The target was a DUF4440 domain-containing protein from an unclassified Phenylobacterium, and the binder was an antibody Fv made of one heavy-chain and one light-chain variable domain. Residues are numbered sequentially along each chain.

Target sequence: MRMIAELALAAALTSAAPSSDTGASAASRLAAAYAEGLKSASLDTLNSAFAPDGSFFSRDENGRLRRQSFSAALPTWVDGPDPTVRFDVQRIENPTDQLASVTGRLRMATRCYQDQLLLMRLASGWRIVAKTTEQIPCTEALPPRD

Starting binder, heavy chain then light chain: VH: QVQLQESGPGLVKPSETLSLTCTVSGGSVNTIHADWGWIRQPPGKGLEWIGSIQASGTTYYNPSLKSRVTISVDTSKNQFSLKMNSMTAADTAVYYCARMHLNLGPPPDGSDIDDKYYWGQGTLVTVSS VL: QSALTQPPSVSGAPGQRVAISCTGSSANIGNLHNVHWYQQLPRTAPKLLIYGKNRRLSGVPDRFSGSQSGTSASLVITGLQPEDEADYFCQSFDYSELYLVFGTGTKVTVL

Predicted complex (target, then binder):
Amino acid sequence: MRMIAELALAAALTSAAPSSDTGASAASRLAAAYAEGLKSASLDTLNSAFAPDGSFFSRDENGRLRRQSFSAALPTWVDGPDPTVRFDVQRIENPTDQLASVTGRLRMATRCYQDQLLLMRLASGWRIVAKTTEQIPCTEALPPRD
Amino acid sequence: QVQLQESGPGLVKPSETLSLTCTVSGGSVNTIHADWGWIRQPPGKGLEWIGSIQASGTTYYNPSLKSRVTISVDTSKNQFSLKMNSMTAADTAVYYCARMHLNLGPPPDGSDIDDKYYWGQGTLVTVSS
Amino acid sequence: QSALTQPPSVSGAPGQRVAISCTGSSANIGNLHNVHWYQQLPRTAPKLLIYGKNRRLSGVPDRFSGSQSGTSASLVITGLQPEDEADYFCQSFDYSELYLVFGTGTKVTVL
């Protein structure tokens, strides 16, 4: 059972009403900010979603673990906009009122990624504190969200 | 440090198939985040992108050429290749292979795109009987 | 196949400023899309000069710069030098049909 829950919450995000601060609501909002920040090449939008001391994990060309802080990584993600960017949420987990996660696929014009995002409720608000990613072939075969 | 070298015939007869190979040295064709491309330039004219392949095997082709072009990668030989069917005199050109990015959308994958653009020296292919 | 439009030639004396225009459509240059610039010396492969938000590759002099507005982009060379005589191509990406598109090319002549 996934905590998509709150369809009303998705509507609230479009109205910019911040009064719904569940982990599920924050996960939807932060995933949208991630996609929008990439789409518009907005470092400010990405900084609103990511914790600067959080960690981005990827694999280098030799298959070895690479880690960067988001303060180091985010500026490299905004060299140019891509109007085709979409983030398709596959699953949201909200195990406590302090923790959430998003599994989803980032679709860009010619590059696609399987992402996992970990979220925490910090003093500064809900933030993405960790991301793992793997480049995948761009395919149209994603399950429906429901 | 990455170097690319085209190889293949310099002369092709009309209606036949062009086959070119690009050998990659100083790096791996299986590098994630790279697009391995073929570009041509007819004599005295501009550049035309033919298509590209990613390490995953995913291909992108110029829509005007797509029906007669196949690009493939051979990781065991560290090469990628171009096949173009039904050659005509209009296909006479210098053919380049290149490492590139198809677009400069933000790469949230840890790659560094500075100095990731390399071109081969090009090979002239003449289509003539 | 559609190409980005560039003037066939521009010229300038050493030390002068020249600008090369590149015009496309909303699908390839419009609004938030990036434009690359290449230099091609005679009988050589093109070399990338400018990418992204006016970023120069290593070794490219700072007299080369790029700009973009609407569906047009420009490469500007200030302090023109004899070695800048070459062909210059813009390049973008067509997001409507997902293909890489080059400009028609501009010959820069140093007088």

No laboratory measurement stands behind what follows: a structure prediction model supplied the structures, and its confidence in each interface decided how every change was judged. The target site mixed charge with greasy surface. Glu61, Asp79 and Asp82 were acidic, Arg66 and Arg111 basic, and Trp77, Met108, Tyr113, Ile136 and Pro137 offered nonpolar area. In the starting model, heavy-chain Arg99 paired with target Glu61, heavy-chain Asp35 with target Arg111, and light-chain Arg55 with target Asp79. Each step altered the parent sequence, the best design so far, which was replaced only by a design that ranked higher.

The first step combined heavy-chain alanine 34 to proline and tyrosine 60 to lysine with light-chain leucine 32 to phenylalanine and lysine 53 to arginine. The set was predicted to bind worse, and the parent sequence was kept. Heavy-chain Tyr60 had packed against target Thr110, whereas Lys60 hydrogen-bonded to the backbone of target Ala109. Light-chain Phe32 stayed against target Pro81. Heavy-chain Arg99 lost its salt bridge with target Glu61, a plausible cost, though no single swap could be blamed.

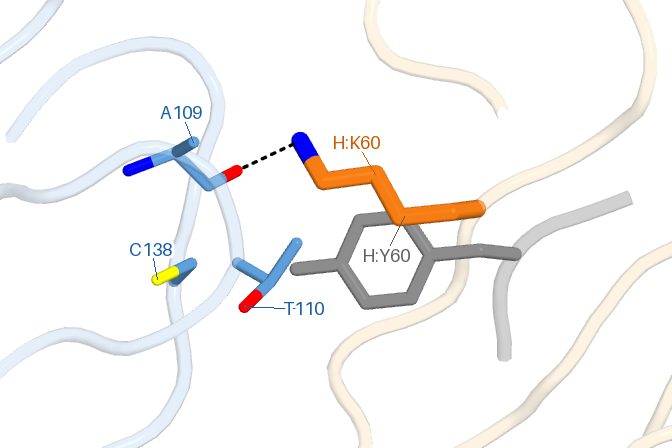
Heavy-chain tyrosine 60 to lysine near target Ala109, Thr110 and Cys138, with the old side chain gray, the new one orange and target residues blue. Here and below, any dashes link polar atoms that lie close in one sampled model; the text goes by what most predictions agree on, which may be fewer bonds.

Next came four heavy-chain swaps: histidine 33 to threonine, threonine 58 to isoleucine, histidine 101 to phenylalanine and glycine 105 to tyrosine. Together they were predicted to strengthen binding, and the design became the parent sequence. The histidines' hydrogen bonds to target Arg111 and Gln135 disappeared. In exchange, Ile58 packed on target Cys138, Glu140 and Ala141, and Tyr105 on target Met108. The added nonpolar contact probably outweighed the lost polar ones.

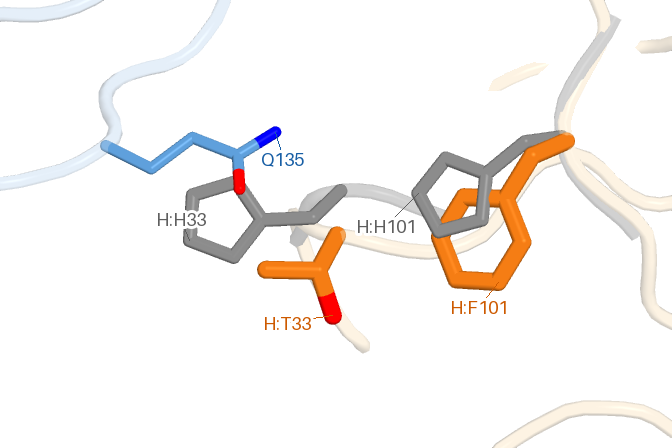
Heavy-chain histidine 33 to threonine and histidine 101 to phenylalanine, shown with target Gln135.

Heavy-chain proline 108 to methionine was then paired with light-chain leucine 98 to tryptophan. This step ranked level with the parent sequence, which stayed in place. The new heavy-chain methionine kept the proline's packing on target Trp77, Met108 and Tyr113 and reached Leu38 and Leu106 as well. Light-chain Trp98 held on to target Leu142, added Thr84 and Arg145, and left Pro144. The contacts do not show why this extra reach brought no predicted gain.

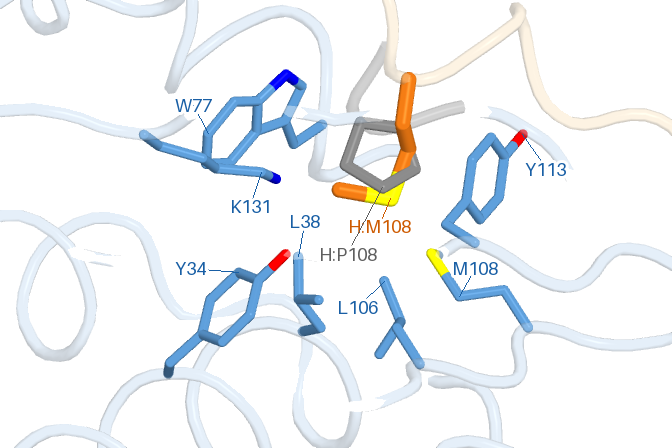
Heavy-chain proline 108 to methionine among target Tyr34, Leu38, Trp77, Leu106, Met108, Tyr113 and Lys131.

Heavy-chain threonine 33 to asparagine and leucine 102 to aspartate made up the following step. It ranked far lower, so the parent sequence stood. Leu102 had packed on target Thr110; Asp102 instead formed a salt bridge with target Arg111. The binder also settled differently on the target, and light-chain Tyr95 lost its packing on Thr84. One new charge pair apparently did not repay the nonpolar contact given up, although the two swaps were not separated.

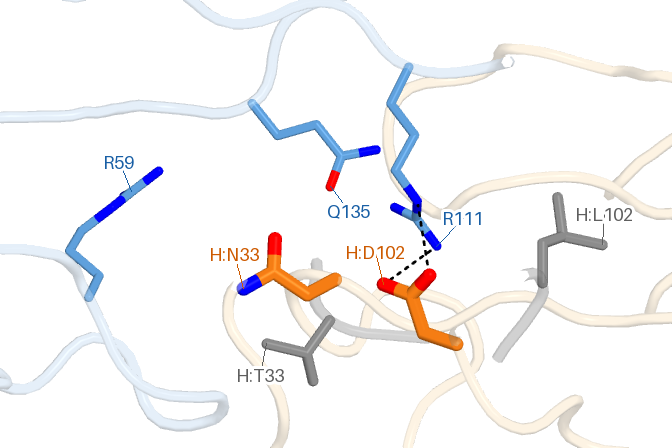
Heavy-chain threonine 33 to asparagine and leucine 102 to aspartate near target Arg59, Arg111 and Gln135.

Four swaps followed: heavy-chain isoleucine 32 to tyrosine, proline 107 to glutamine and aspartate 109 to valine, and light-chain asparagine 31 to histidine. The result was predicted to bind far worse and was not carried forward. Tyr32 kept the packing on target Ile136 and Pro137, and Gln107 exchanged packing on target Tyr113 for a hydrogen bond. Val109 packed on target Phe56, Tyr113 and Thr133, but removing the aspartate took a negative charge away from nearby target Arg66, which may have hurt. Light-chain Arg55 also lost its salt bridge with target Asp79.

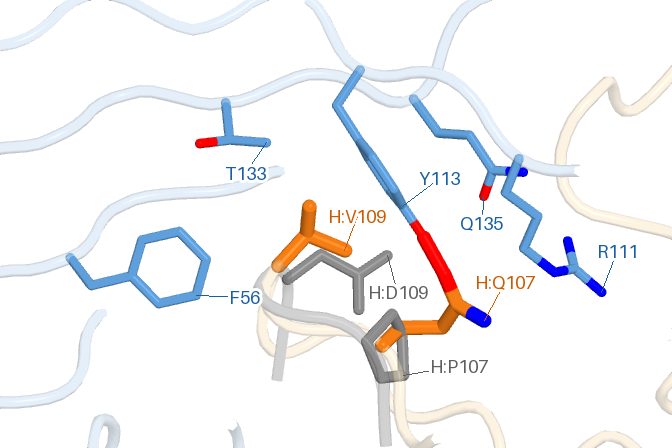
Heavy-chain aspartate 109 to valine and proline 107 to glutamine near target Phe56, Arg111, Tyr113, Thr133 and Gln135.

With heavy-chain proline 107 to aspartate and lysine 116 to leucine, predicted binding weakened greatly, and the parent sequence remained. Pro107 had packed on target Tyr113, while Asp107 only grazed Thr76 and Trp77. A charged side chain was probably a poor substitute for proline beside these aromatic residues. Residue 116 made only slight contact with target Glu61 before and after.

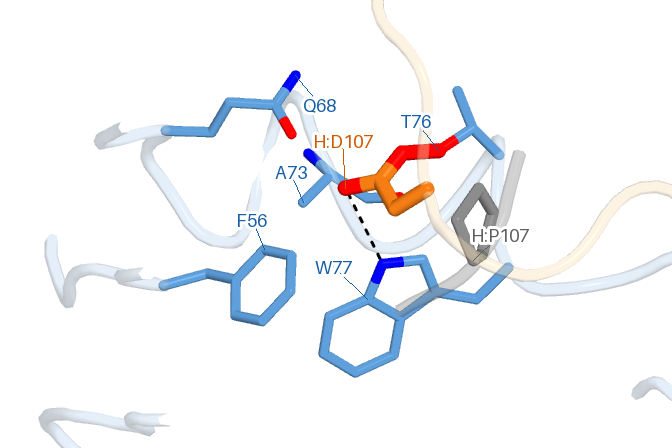
Heavy-chain proline 107 to aspartate near target Phe56, Gln68, Ala73, Thr76 and Trp77.

Heavy-chain tyrosine 105 to arginine was joined by light-chain arginine 55 to asparagine. The pair ranked higher and became the parent sequence. Heavy-chain Arg105 gave up Tyr105's packing on target Met108 but formed a salt bridge with target Asp79, packed on Gly80 and hydrogen-bonded to the backbone of Pro81. Light-chain Asn55 kept a hydrogen bond to Asp79 in place of the old salt bridge. Arginine's positive charge plausibly suited this acidic spot.

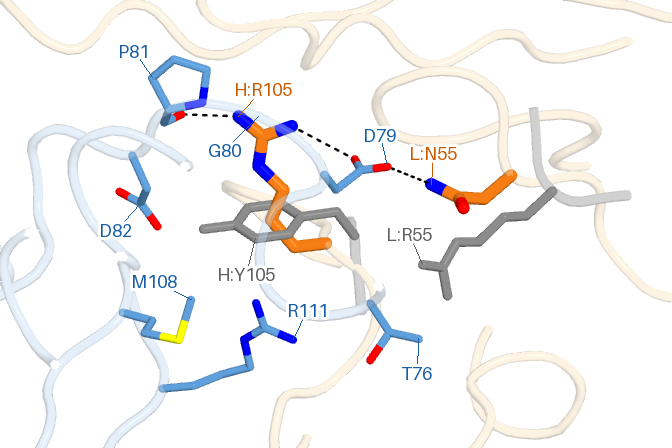
Heavy-chain tyrosine 105 to arginine and light-chain arginine 55 to asparagine around target Thr76, Asp79, Gly80, Pro81, Asp82, Met108 and Arg111.

Another step joined heavy-chain proline 107 to isoleucine with light-chain asparagine 31 to methionine. It was predicted to bind worse, leaving the parent sequence unchanged. Neither position had more than slight contact with the target before or after. The clearest change lay elsewhere: heavy-chain Arg105 moved its salt bridge from target Asp79 to Asp82 and lost its contacts with Gly80 and Pro81. The contacts do not reveal which swap caused that.

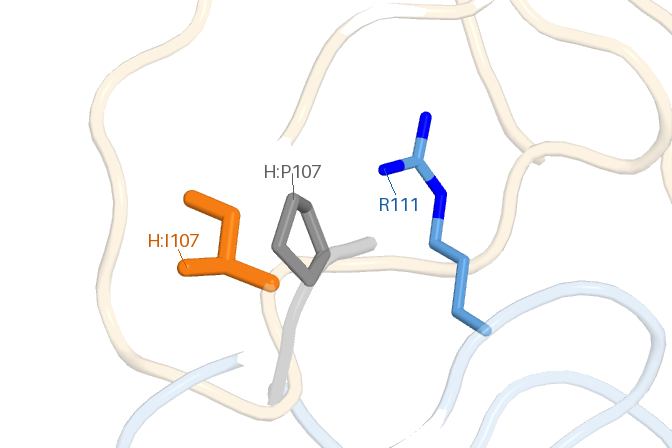
Heavy-chain proline 107 to isoleucine beside target Arg111.

Heavy-chain arginine 105 to glutamate and glycine 110 to methionine were tried with light-chain asparagine 31 to tyrosine and asparagine 55 to threonine. This design ranked far lower and was dropped. Glu105 turned to target Arg111, light-chain Thr55 made no steady contact, and target Asp79 lost both of its former partners. The binder shifted, bringing heavy-chain Asp112 close to the like-charged target Asp60. Reversing the charge at 105 probably contributed.

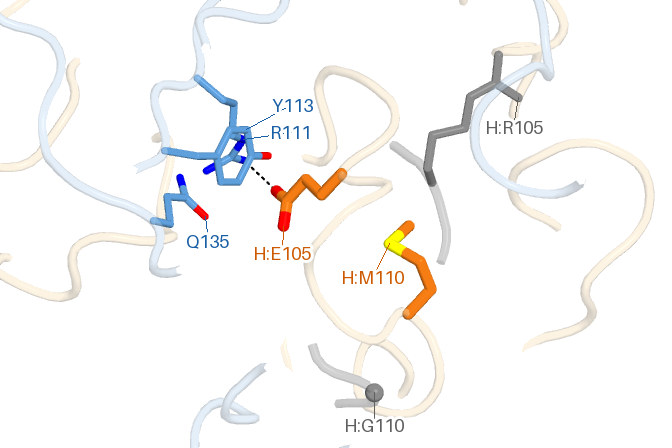
Heavy-chain arginine 105 to glutamate and glycine 110 to methionine near target Arg111, Tyr113 and Gln135.

Two neighboring heavy-chain swaps came next, threonine 33 to histidine and alanine 34 to tyrosine. They were predicted to improve binding, and the design became the parent sequence. His33 replaced threonine's packing on target Gln135 with a hydrogen bond, and Tyr34 hydrogen-bonded to target Glu61, where Ala34 had made no steady contact. Ile58 lost its packing on target Glu140 and Ala141. The new polar contacts likely compensated, but the two swaps cannot be ranked against each other.

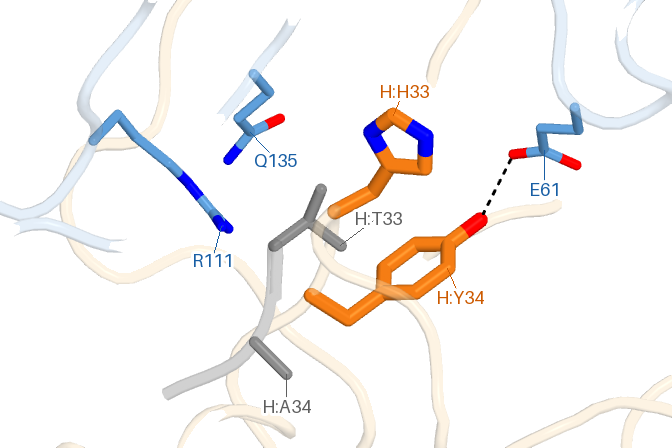
Heavy-chain threonine 33 to histidine and alanine 34 to tyrosine near target Glu61, Arg111 and Gln135.

Heavy-chain tyrosine 34 to alanine was then combined with light-chain phenylalanine 93 to leucine. Predicted binding weakened, and the parent sequence was retained. Ala34 could not keep the hydrogen bond to target Glu61, and heavy-chain Lys116 lost its salt bridge there too. Light-chain Leu93 no longer packed on target Ala109. Both losses fit the result, without showing which mattered more.

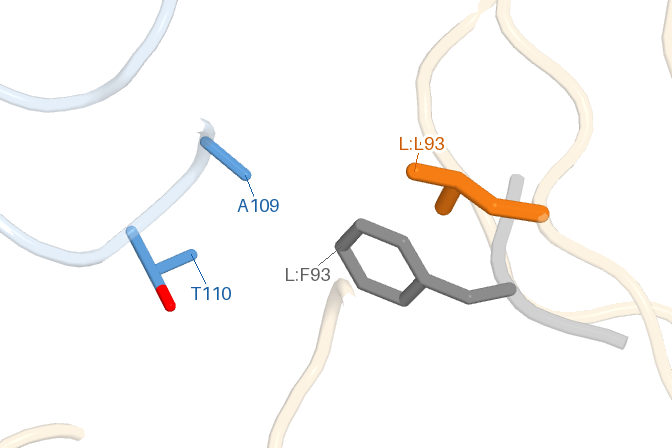
Light-chain phenylalanine 93 to leucine near target Ala109 and Thr110.

A broader step took heavy-chain isoleucine 58 to valine and phenylalanine 101 to tyrosine, with light-chain phenylalanine 93 to proline and glutamate 97 to tryptophan. It was predicted to bind far worse, and the parent sequence stood. Light-chain Trp97 gained a hydrogen bond to the backbone of target Pro81 and packed on Asp82, while Tyr101 packed on target Arg111. Against that, light-chain Pro93 lost Ala109, and heavy-chain Arg105 again left Asp79 for Asp82. These losses may have outweighed the gains.

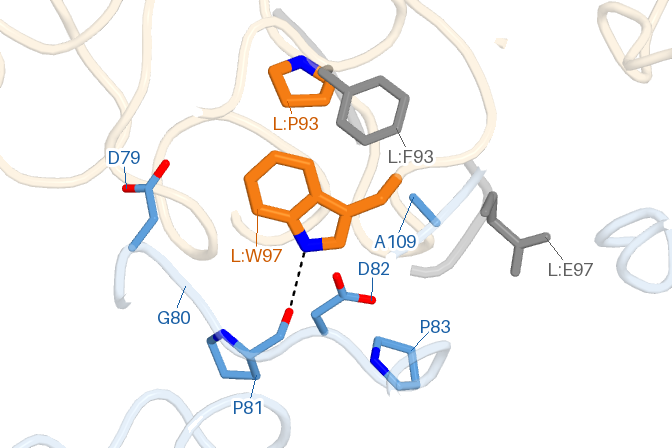
Light-chain glutamate 97 to tryptophan and phenylalanine 93 to proline near target Asp79, Gly80, Pro81, Asp82, Pro83 and Ala109.

Heavy-chain tyrosine 34 to alanine, phenylalanine 101 to asparagine and lysine 116 to tyrosine were grouped with light-chain asparagine 55 to arginine. The group ranked far lower and was not adopted. Light-chain Arg55 formed a salt bridge with target Asp79, but heavy-chain Arg105 lost its own, perhaps because two positive side chains were competing for one acid. The contacts of Tyr34 and Lys116 with target Glu61 also vanished.

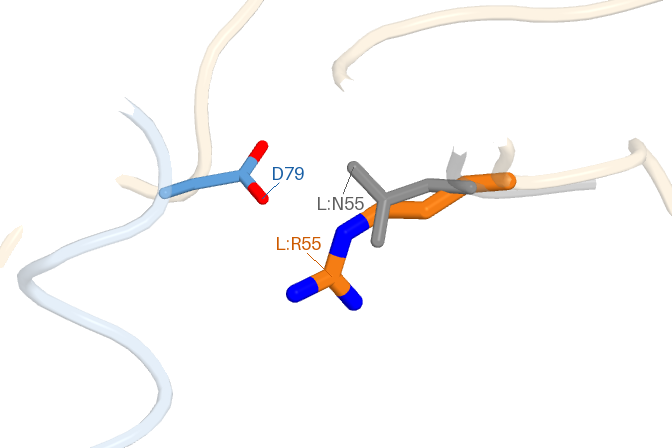
Light-chain asparagine 55 to arginine beside target Asp79.

Four heavy-chain swaps came together: isoleucine 32 to valine, tyrosine 34 to glycine, leucine 102 to isoleucine and aspartate 109 to threonine. They were predicted to weaken binding greatly, so the parent sequence was kept. Val32 preserved every contact of Ile32. Gly34 lost the bond to target Glu61, Ile102 barely met Thr110, and Thr109 could not replace aspartate's salt bridge with target Arg66. Losing that charge pair may have helped the binder shift.

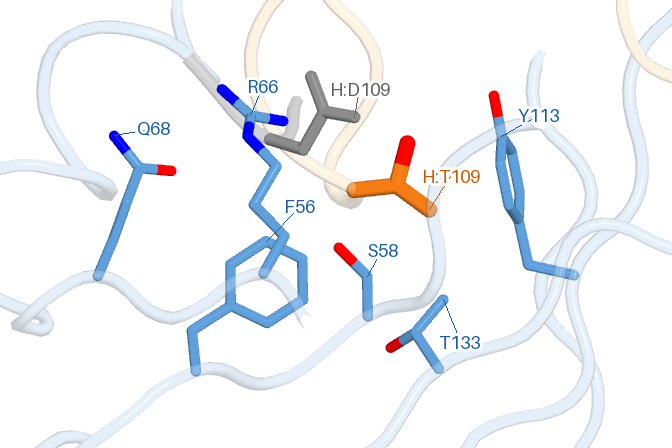
Heavy-chain aspartate 109 to threonine near target Phe56, Ser58, Arg66, Gln68, Tyr113 and Thr133.

Heavy-chain phenylalanine 101 to tyrosine and lysine 116 to tryptophan formed another pair. The design ranked lower than the parent sequence, which stayed. Tyr101 packed on target Arg111, but Trp116 had no positive charge with which to hold target Glu61. Heavy-chain Asn103 also lost its hydrogen bond to Asp82. The missing charge pair is a reasonable, unproven explanation.

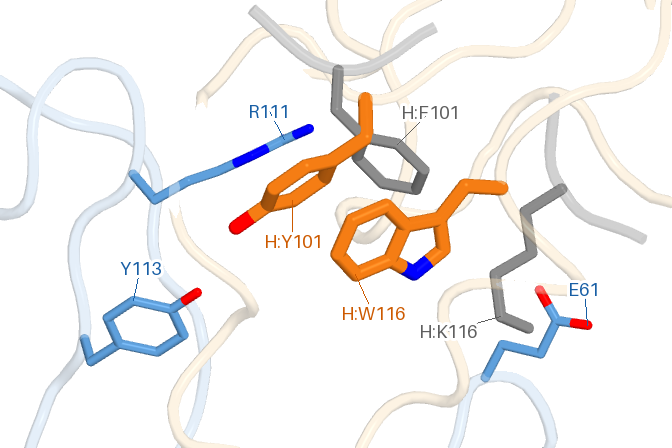
Heavy-chain phenylalanine 101 to tyrosine and lysine 116 to tryptophan near target Glu61, Arg111 and Tyr113.

Heavy-chain aspartate 35 to asparagine was tested with light-chain leucine 98 to asparagine. Predicted binding fell sharply, and the parent sequence held. Asp35 had no steady target contact by this stage, and Asn35 only brushed Thr110. Light-chain Asn98 exchanged packing on target Ala109 for packing on Leu142 and a hydrogen bond to its backbone. Several heavy-chain contacts disappeared, but the contacts do not account for so large a drop.

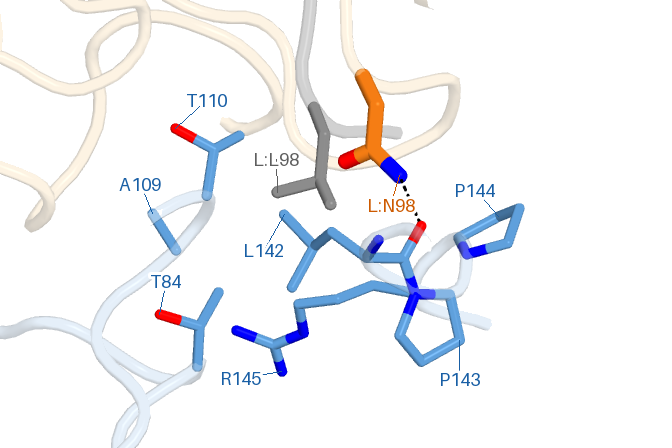
Light-chain leucine 98 to asparagine near target Thr84, Ala109, Thr110, Leu142, Pro143, Pro144 and Arg145.

Heavy-chain tyrosine 34 to histidine and phenylalanine 101 to leucine made one more pair. It ranked about equal to the parent sequence and did not replace it. His34 lost the hydrogen bond to target Glu61, and Lys116 lost its salt bridge there. Ile58 regained packing on Glu140 and Ala141, which may have offset those losses. Leu101, like Phe101, barely touched Arg111.

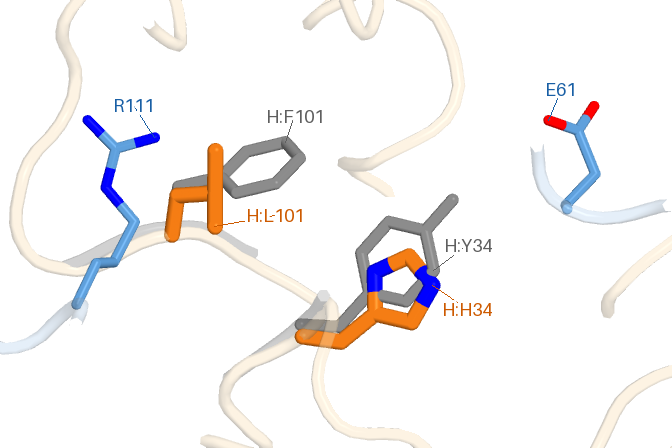
Heavy-chain tyrosine 34 to histidine and phenylalanine 101 to leucine near target Glu61 and Arg111.

The best design was therefore the parent sequence set by the step that introduced heavy-chain His33 and Tyr34. It was predicted to bind far better than the starting binder, from which it differed by heavy-chain Tyr34, Ile58, Phe101 and Arg105 and light-chain Asn55.

Best binder, heavy chain then light chain: VH: QVQLQESGPGLVKPSETLSLTCTVSGGSVNTIHYDWGWIRQPPGKGLEWIGSIQASGITYYNPSLKSRVTISVDTSKNQFSLKMNSMTAADTAVYYCARMFLNLRPPPDGSDIDDKYYWGQGTLVTVSS VL: QSALTQPPSVSGAPGQRVAISCTGSSANIGNLHNVHWYQQLPRTAPKLLIYGKNNRLSGVPDRFSGSQSGTSASLVITGLQPEDEADYFCQSFDYSELYLVFGTGTKVTVL

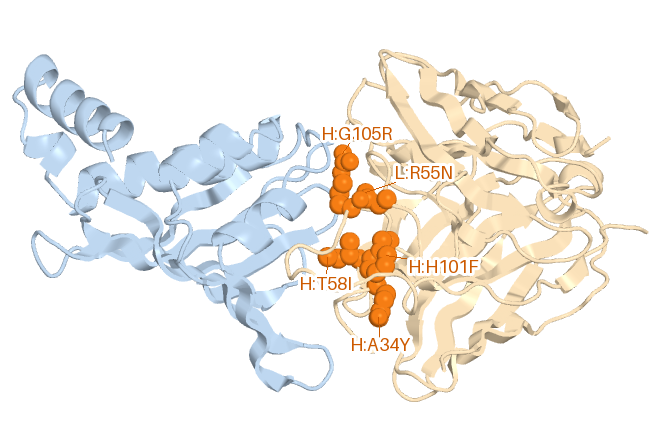
The whole complex, with the target pale blue, the binder pale orange and the side chains that differ from the start as orange spheres.

For this target, the predictions favored a positive side chain at heavy-chain 105, facing Asp79, with a small polar partner at light-chain 55. Every later design in which Arg105 lost Asp79 ranked lower, though always amid other changes. They also favored keeping aspartate at heavy-chain 109, near target Arg66, and proline at 107, where glutamine, aspartate and isoleucine all appeared in weaker designs. Heavy-chain Tyr34 and Lys116 suited target Glu61, but less strictly, since one design lost both contacts without a predicted penalty. Nonpolar side chains were favored at heavy-chain 58 and 102 and an aromatic one at light-chain 93, against Cys138, Thr110 and Ala109 respectively. At heavy-chain 101, phenylalanine and leucine fared alike in their settings, while tyrosine and asparagine appeared only in weaker designs. The changes best avoided were an acid at heavy-chain 105 or 107, loss of the acid at 109, and a second arginine competing for Asp79. Because most swaps were tested in company, these remain predicted preferences, not isolated effects.